Biochemist: The target is a Micrococcaceae transcriptional regulator with an XRE-family HTH domain, possibly just one domain of the protein: MGDIIAFQPKRLNSEPPLRNVFGSILKETRQKRGERLVEVAQRAAISTQYLSEIERGRKDASSEVFASVARALDMTMFDLTSQAARQLYTTQQSVSGPVCLAA

The starting binder is a nanobody, numbered sequentially along its chain: EVQLVESGGGVVQPGGSLRLSCAASGSISSINAMAWYRQAPGKQRELVALITSRGRTTSADSVKGRFTISRVNAKDTVYLQMNSLRPEDTALYYCYMLGFSVFTFTDYWGQGTLVTVSS

Backbone model:
Amino acid sequence: MGDIIAFQPKRLNSEPPLRNVFGSILKETRQKRGERLVEVAQRAAISTQYLSEIERGRKDASSEVFASVARALDMTMFDLTSQAARQLYTTQQSVSGPVCLAA
Amino acid sequence: EVQLVESGGGVVQPGGSLRLSCAASGSISSINAMAWYRQAPGKQRELVALITSRGRTTSADSVKGRFTISRVNAKDTVYLQMNSLRPEDTALYYCYMLGFSVFTFTDYWGQGTLVTVSS
């Protein structure tokens, strides 16, 4: 009974959920353009709160919703997925390889 | 490697006008937005005006009606027409482009061009 409150870590391989990666790219793009949440949400035909949750990775969204937000930021889904793939690839490369072999 | 080159800065009297220009020295495969930022001594860098690839523009409230951003579609070139200049417009003005190159979606920044408004 002494360890019934034991911490059980979630699956924490090196790969973040895709919604987090997409959300951060969309948020960064909006911020670099100096645009407010309400402006982008209006163009994407979603609520400001929903866009905020998407940007923070707290809400799964359908591919159609991600496409609408991307288009509101003048991005194609290809732009979004390419940047996401690059981020995931770079993260994967940095955790592997021969650097762990100290001579 | 893409470099942004600004020109058109200088010294001007209050009420005067200047036109800043900025061109990319290389190829950016897809430009999402172009902008001008400025930084006065001791202040944070702030957005002055931005134009999207679809032609939507935004401006800081402090320059609205006085500054106009525009672009040339045939080249990666952005302009800032600055009218009715005031001493508080004195700053280093930076060209900015957000774009997709072969491998990255990233920021491109110029070195800045100085605008001084004084009598």
């Amino acid at each position: 009974m002494g360890d019934i409150i034991a911490f059980q870590p979630k699956r924490l391989n090196s790969e973040p959920p895709l919604r987090n990666v997409f959300g951060s790219i969309l948020k960064e793009t909006r911020q670099k353009r100096g645009e407010r949440l309400v402006e982008v949400a209006q163009r994407a035909a979603i609520s400001t709160q929903y866009l905020s949750e998407i940007e923070r990775g707290r809400k799964d969204a359908s591919s159609e919703v991600f496409a609408s937000v991307a288009r509101a930021l003048d991005m194609t889904m290809f732009d979004l997925t390419s940047q996401a793939a690059r981020q995931l690839y770079t993260t994967q490369q940095s955790v592997s390889g021969p650097v762990c072999l100290a001579a | 490697e893409v470099q942004l080159v600004e020109s058109g800065g200088g010294v001007v009297q209050p009420g005067g006008s200047l036109r800043l220009s900025c061109a990319a020295s290389g190829s950016i495969s897809s430009i999402n937005a172009m902008a001008w930022y400025r930084q006065a001594p001791g202040k944070q860098r702030e957005l002055v005006a931005l134009i999207t690839s679809r032609g939507r523009t935004t401006s800081a409230d402090s320059v609205k009606g006085r500054f106009t951003i525009s672009r040339v579609n045939a080249k990666d070139t952005v302009y800032l027409q600055m009218n009715s200049l005031r001493p508080e417009d004195t700053a280093l003005y930076y060209c900015y482009m957000l774009g997709f190159s072969v491998f990255t979606f990233t920021d491109y920044w110029g070195q800045g061009t100085l605008v001084t408004v004084s009598s």

How does it sit?

Structural biologist: Every structure here, like every gain or loss, is a computed estimate rather than a measurement. In the binder's CDR1, N32 hydrogen-bonds to target R33 and the backbone of target L73 and D74. In CDR2, L50 rests against target R33, while R54 and R56 reach acidic residues. CDR3 meets the target's helices through L98, F100, F105 and D107.

Biochemist: What happens when the binder takes the swaps A33->L and R54->S?

Structural biologist: Binder A33 grazes target R33, and R54 forms a salt bridge with target D74. The predicted effect is strongly negative, and no reliable pose emerges. Leucine may crowd the space around alanine, though the swaps aren't separated.

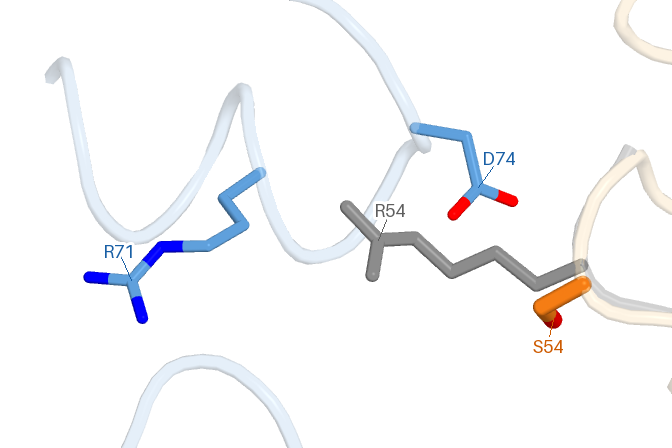
R54->S laid onto the earlier pose near target R71 and D74, with the old side chain gray, the new one orange and target residues blue. These views use one predicted model apiece and draw its polar contacts as dashes; some don't hold up in repeat predictions, and the text doesn't count them.

Biochemist: What about L50->D with L98->F?

Structural biologist: These leucines lie against target R33 and K32, respectively. The candidate is a far poorer predicted binder and can't be placed with confidence. Arginine and lysine have long hydrocarbon stems, which may suit leucine better than a short acid or a rigid ring.

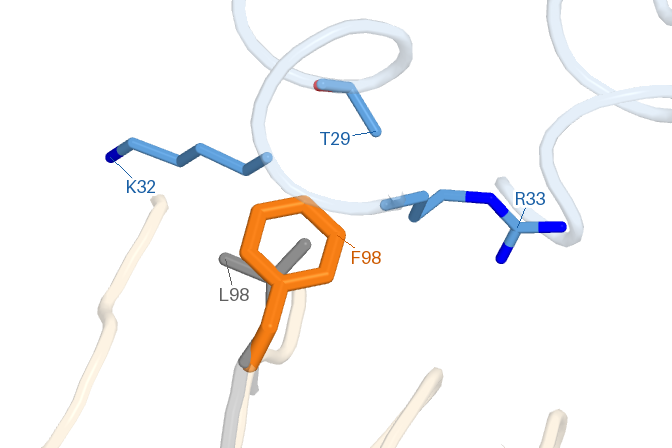
L98->F laid onto the earlier pose, beside target T29, K32 and R33.

Biochemist: And S53->R with G99->S?

Structural biologist: S53 only brushes target D74, and G99 has no consistent partner. This candidate is inferior by the score, with an uncertain pose. Those sparse contacts don't explain the loss.

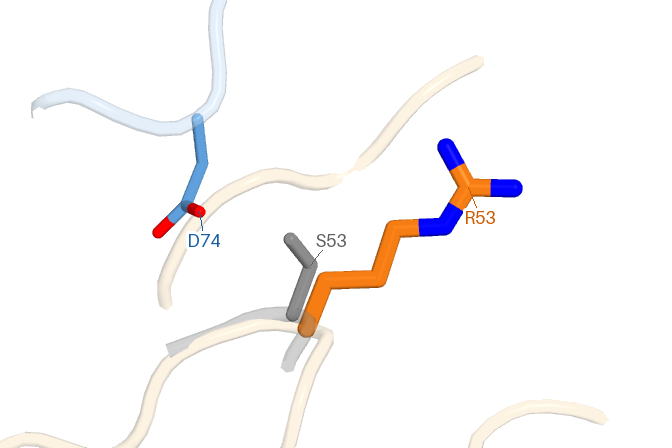
S53->R overlaid on the earlier pose, near target D74.

Biochemist: How do R56->L and F103->L fare?

Structural biologist: R56 makes salt bridges with target E35 and D74, despite the nearby positive charges of target R33 and R43. F103 skims target R86. The predicted effect is strongly negative, leaving no dependable placement. Losing the salt bridges is a plausible cause.

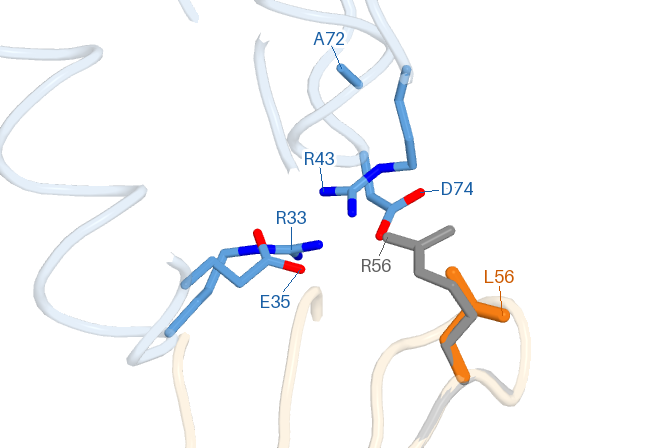
R56->L laid onto the earlier pose, among target R33, E35, R43, A72 and D74.

Biochemist: Suppose the swaps are L50->V and F105->P.

Structural biologist: L50 contacts target R33. F105 nestles against target T29, M75 and Q83, with a backbone hydrogen bond to that glutamine. The candidate is far inferior by the score, and its pose is unresolved. Proline lacks both the broad ring and a backbone NH, and valine has less reach than leucine, so either could contribute.

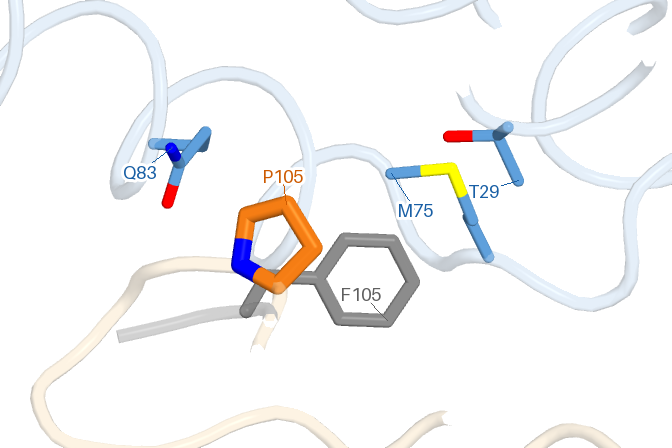
F105->P overlaid on the earlier pose, with target T29, M75 and Q83.

Biochemist: What of R54->I together with R56->E?

Structural biologist: Both arginines pair with target D74, and R56 also with target E35. This is a much poorer predicted binder, without a trustworthy pose. The salt-bridging groups are gone, and glutamate may be repelled by those acids.

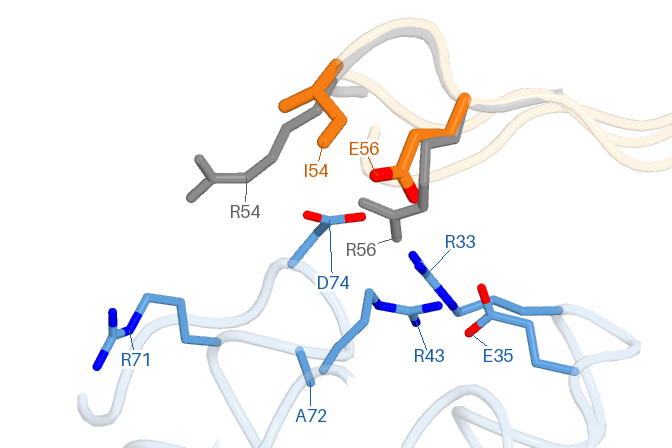
R56->E and R54->I laid onto the earlier pose, near target R33, E35, R43, R71, A72 and D74.

Biochemist: And T58->R with T104->G?

Structural biologist: T58 has no regular contact, while T104 lightly touches target Q83 and R86. The predicted effect is positive, so this candidate replaces the start as the incumbent. R58 now lies against target G34 and hydrogen-bonds to its backbone, while G104 just brushes target R86. Arginine's reach probably helps, though glycine might also ease the loop's turn.

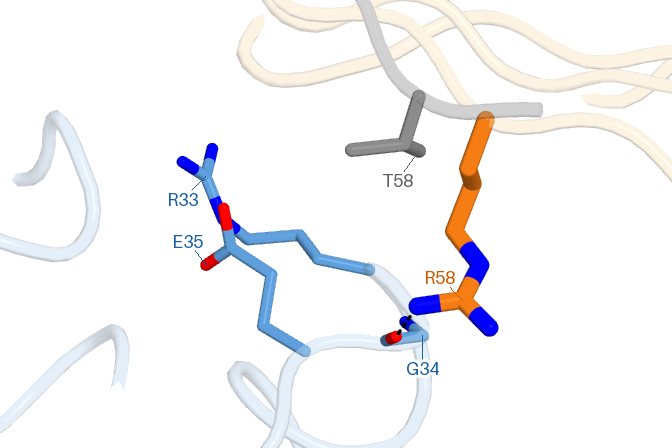
T58->R beside target R33, G34 and E35.

Biochemist: With both carried forward, what do A33->T and G104->F do?

Structural biologist: Binder A33 and G104 make only glancing contact, with target R33 and R86 respectively. The candidate is far inferior by the score and has no convincing pose. Both swaps enlarge small residues, so crowding or loop strain may be responsible.

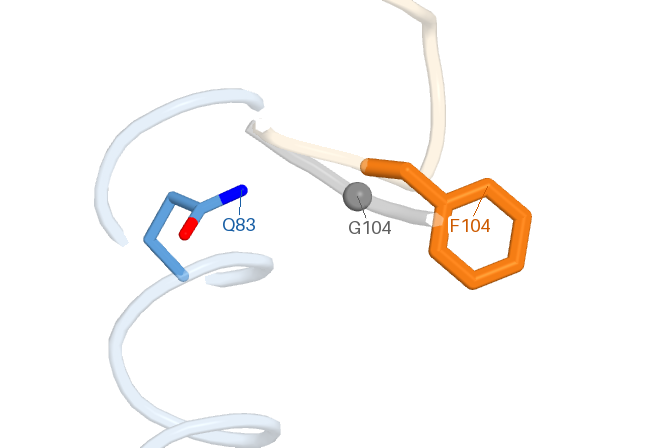
G104->F near target Q83.

Biochemist: How about L50->Y and L98->V?

Structural biologist: L50 leans on target R33, and L98 on target K32. The result is a poorer predicted binder. V98 keeps its contact, but Y50 only grazes target R33 and E35. Other contacts rearrange, with binder F105 losing target M75. Tyrosine may fit less snugly than leucine, although valine could share the blame.

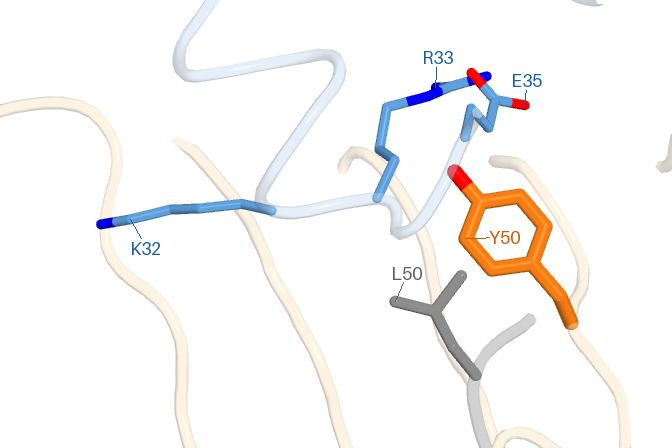
L50->Y with target K32, R33 and E35.

Biochemist: What comes of Y96->F with F103->S?

Structural biologist: Y96 is at the edge of contact with target K32, as F103 is with target R86. The predicted effect is strongly negative, and no clear pose remains. Such faint contacts don't account for so large a drop.

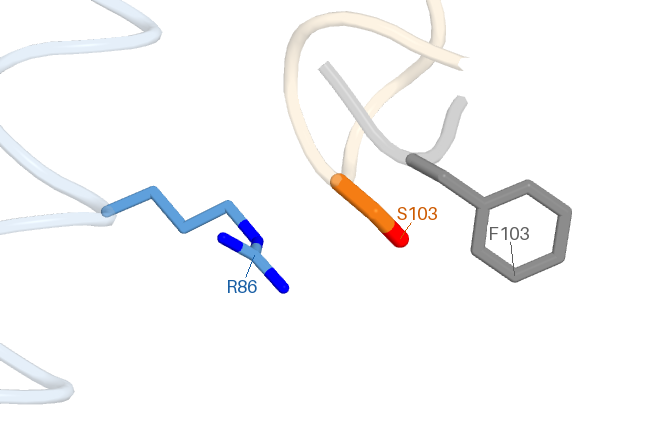
F103->S near target R86.

Biochemist: And two tryptophans, L50->W and R58->W?

Structural biologist: L50 meets target R33, and R58 bonds to the backbone of target G34. This candidate is a far poorer predicted binder, with no reliable placement. The bulky rings may not fit, and tryptophan probably can't reproduce arginine's hydrogen bond.

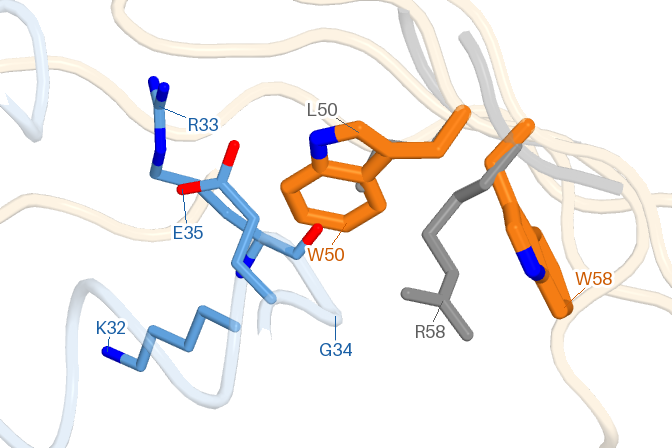
R58->W and L50->W laid onto the earlier pose, beside target K32, R33, G34 and E35.

Biochemist: What about L50->F with F103->W?

Structural biologist: L50 sits against target R33, while F103 skims target R86. The predicted effect is negative. Both new rings keep those contacts, but binder F100 gains target Q83 and binder F105 loses target M75. The added bulk may nudge CDR3 into a less favorable fit.

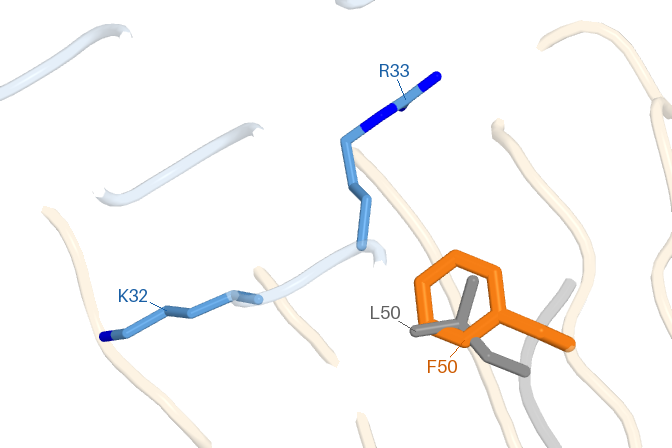
L50->F beside target K32 and R33.

Biochemist: How does R58->I with L98->V compare?

Structural biologist: R58 engages target G34, and L98 target K32. By the score this is far inferior to the incumbent, and the pose is uncertain. Isoleucine's side chain can't hydrogen-bond. Since V98 keeps its contact in the earlier candidate, I suspect position 58 more.

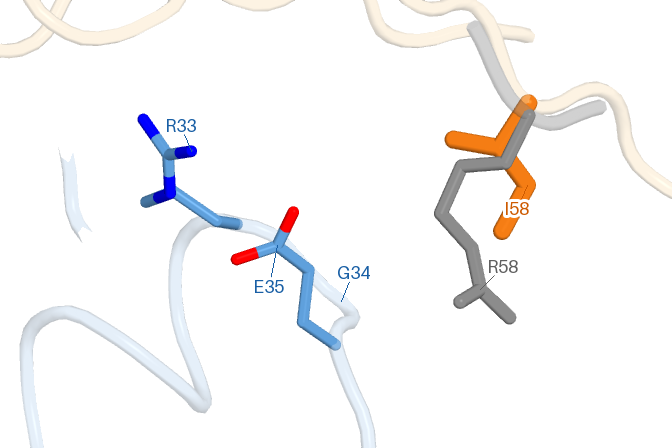
R58->I overlaid on the earlier pose, near target R33, G34 and E35.

Biochemist: And T52->Y with D107->N?

Structural biologist: In the incumbent, T52 rests against target R33, and D107 forms a salt bridge with target K32. The predicted effect is strongly negative. Y52 contacts target R33 and E35 and bonds to the former's backbone, but N107 has no steady partner. The pose shifts, separating binder L50 from target R33 and breaking binder R56's bridge to target D74. The new contacts apparently can't repay those losses.

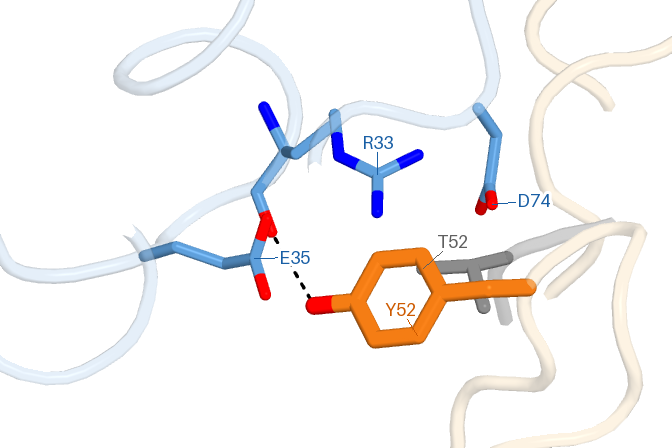
T52->Y with target R33, E35 and D74.

Biochemist: What do S30->N and T52->R give?

Structural biologist: S30 has no lasting contact, and T52 adjoins target R33. They give a poorer predicted binder. N30 brushes target D79. R52 gains a salt bridge to target D74 but lies near target R33 and R43, while binder R56 loses its contact with that R43. Repulsion and competition between arginines may outweigh the bridge.

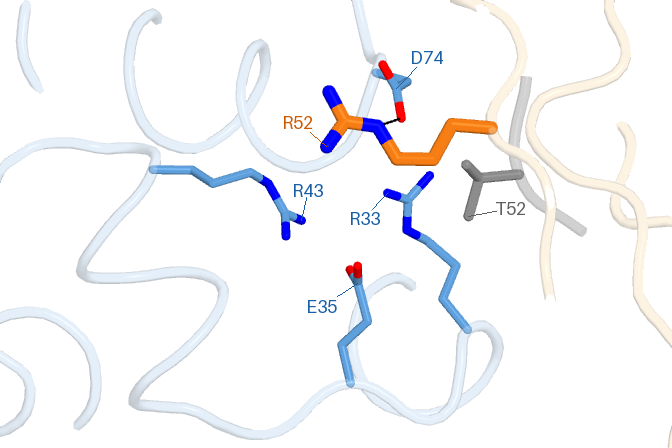
T52->R among target R33, E35, R43 and D74.

Biochemist: Consider R58->E with G104->S.

Structural biologist: R58 hydrogen-bonds to the backbone of target G34, and G104 grazes target R86. The candidate is far inferior by the score and can't be positioned reliably. Glutamate can't donate that bond and may be repelled by target E35 and E39. Serine might also restrict the loop.

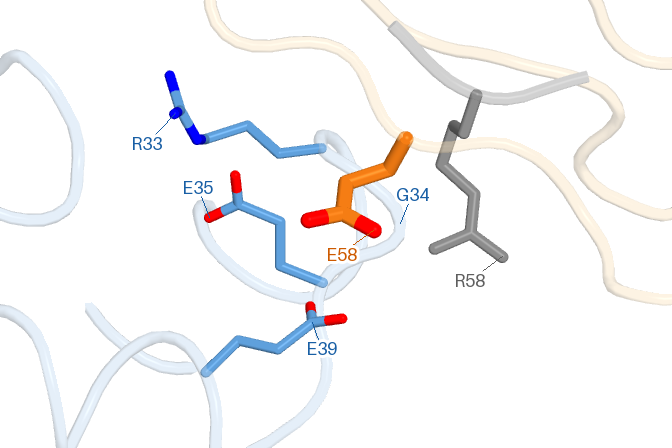
R58->E near target R33, G34, E35 and E39.

Biochemist: What about R54->Y and F100->Y?

Structural biologist: R54 pairs with target D74, and F100 lies against target F78 and S82 in the incumbent. The predicted effect is negative. Y54 still touches target D74 without the salt bridge, while Y100 has no stable contact. The added hydroxyl at position 100 may disturb its packing, though either swap could matter.

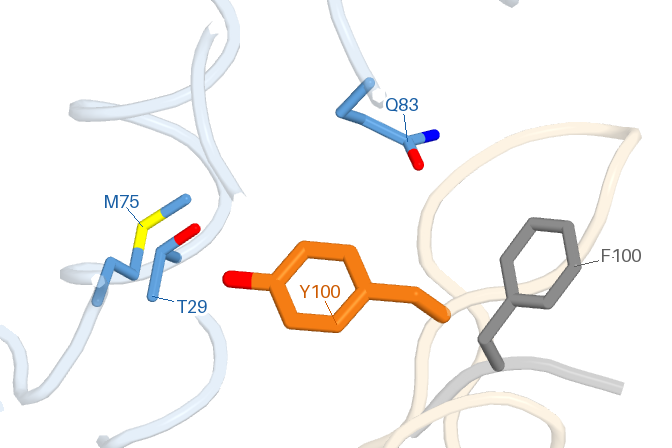
F100->Y with the old binder laid onto the new pose, near target T29, M75 and Q83.

Biochemist: And R54->S with F103->L?

Structural biologist: R54 has its salt bridge to target D74, and F103 only skims target R86. This is a better predicted binder and becomes the incumbent. S54 hydrogen-bonds to target D74, and L103 makes a backbone hydrogen bond with target R86, although binder F100 loses target S82. Serine may satisfy the aspartate without adding positive charge, and leucine may let the loop settle closer. Each swap also appears in a much poorer candidate, which points to their partners there, A33->L and R56->L, though the background differs too.

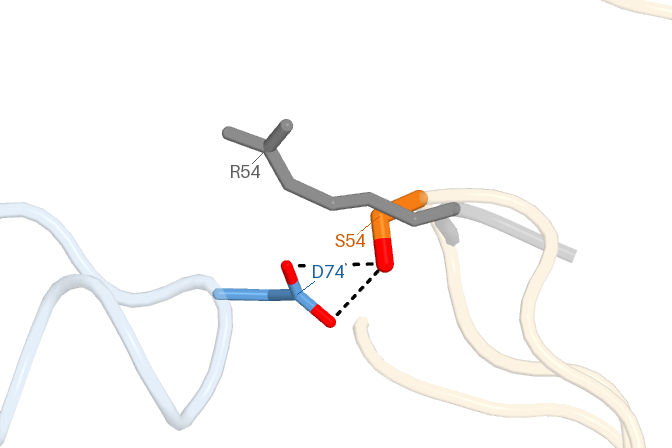
R54->S beside target D74.

Biochemist: Which design is best overall?

Structural biologist: That one, carrying R54->S, T58->R, F103->L and T104->G: EVQLVESGGGVVQPGGSLRLSCAASGSISSINAMAWYRQAPGKQRELVALITSSGRTRSADSVKGRFTISRVNAKDTVYLQMNSLRPEDTALYYCYMLGFSVLGFTDYWGQGTLVTVSS

It is far superior to the start by the score, and its predicted interface is moderately confident.

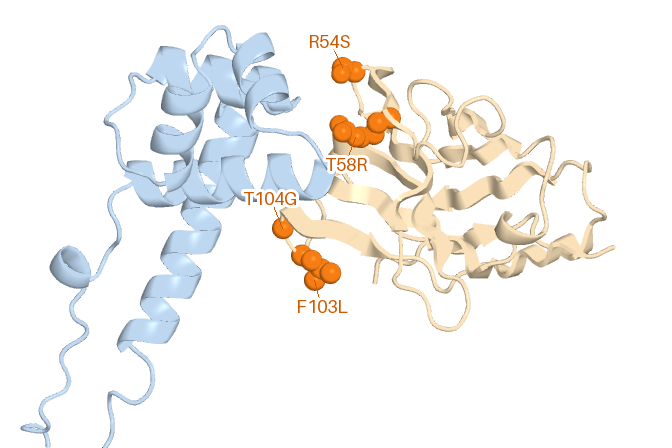
The whole final complex, with the target pale blue, the binder pale orange and side chains that differ from the start as orange spheres.

Biochemist: So what does this target want from a binder?

Structural biologist: The swaps come in pairs, so preferences at single positions are inferences. The predictions favor moderately sized side chains against the target's basic residues: binder L50 and T52 on target R33, and binder L98 on target K32, with acidic D107 alongside. In CDR3 they favor keeping phenylalanines, with F105 against target T29 and Q83, and F100, which ends up against target D79. Binder L103 supplies a backbone bond to target R86, next to a flexible G104.

Among polar contacts, binder N32, never varied, holds target R33 and the backbone of target L73 and D74. A small hydrogen-bonding residue at binder position 54 appears sufficient for target D74. Arginine is favored at 58, where it bonds to the backbone of target G34 and, in the final model, forms a salt bridge with target E39. It is also favored at 56, although there the final model shows contact with target R43 rather than the original salt bridges.

The predictions argue against enlarging binder positions 33, 52 or 104, replacing L50 with rings or shorter residues, and putting acids or hydrophobic residues at 56 or 58. They also disfavor proline at 105 and losing the charge at 107.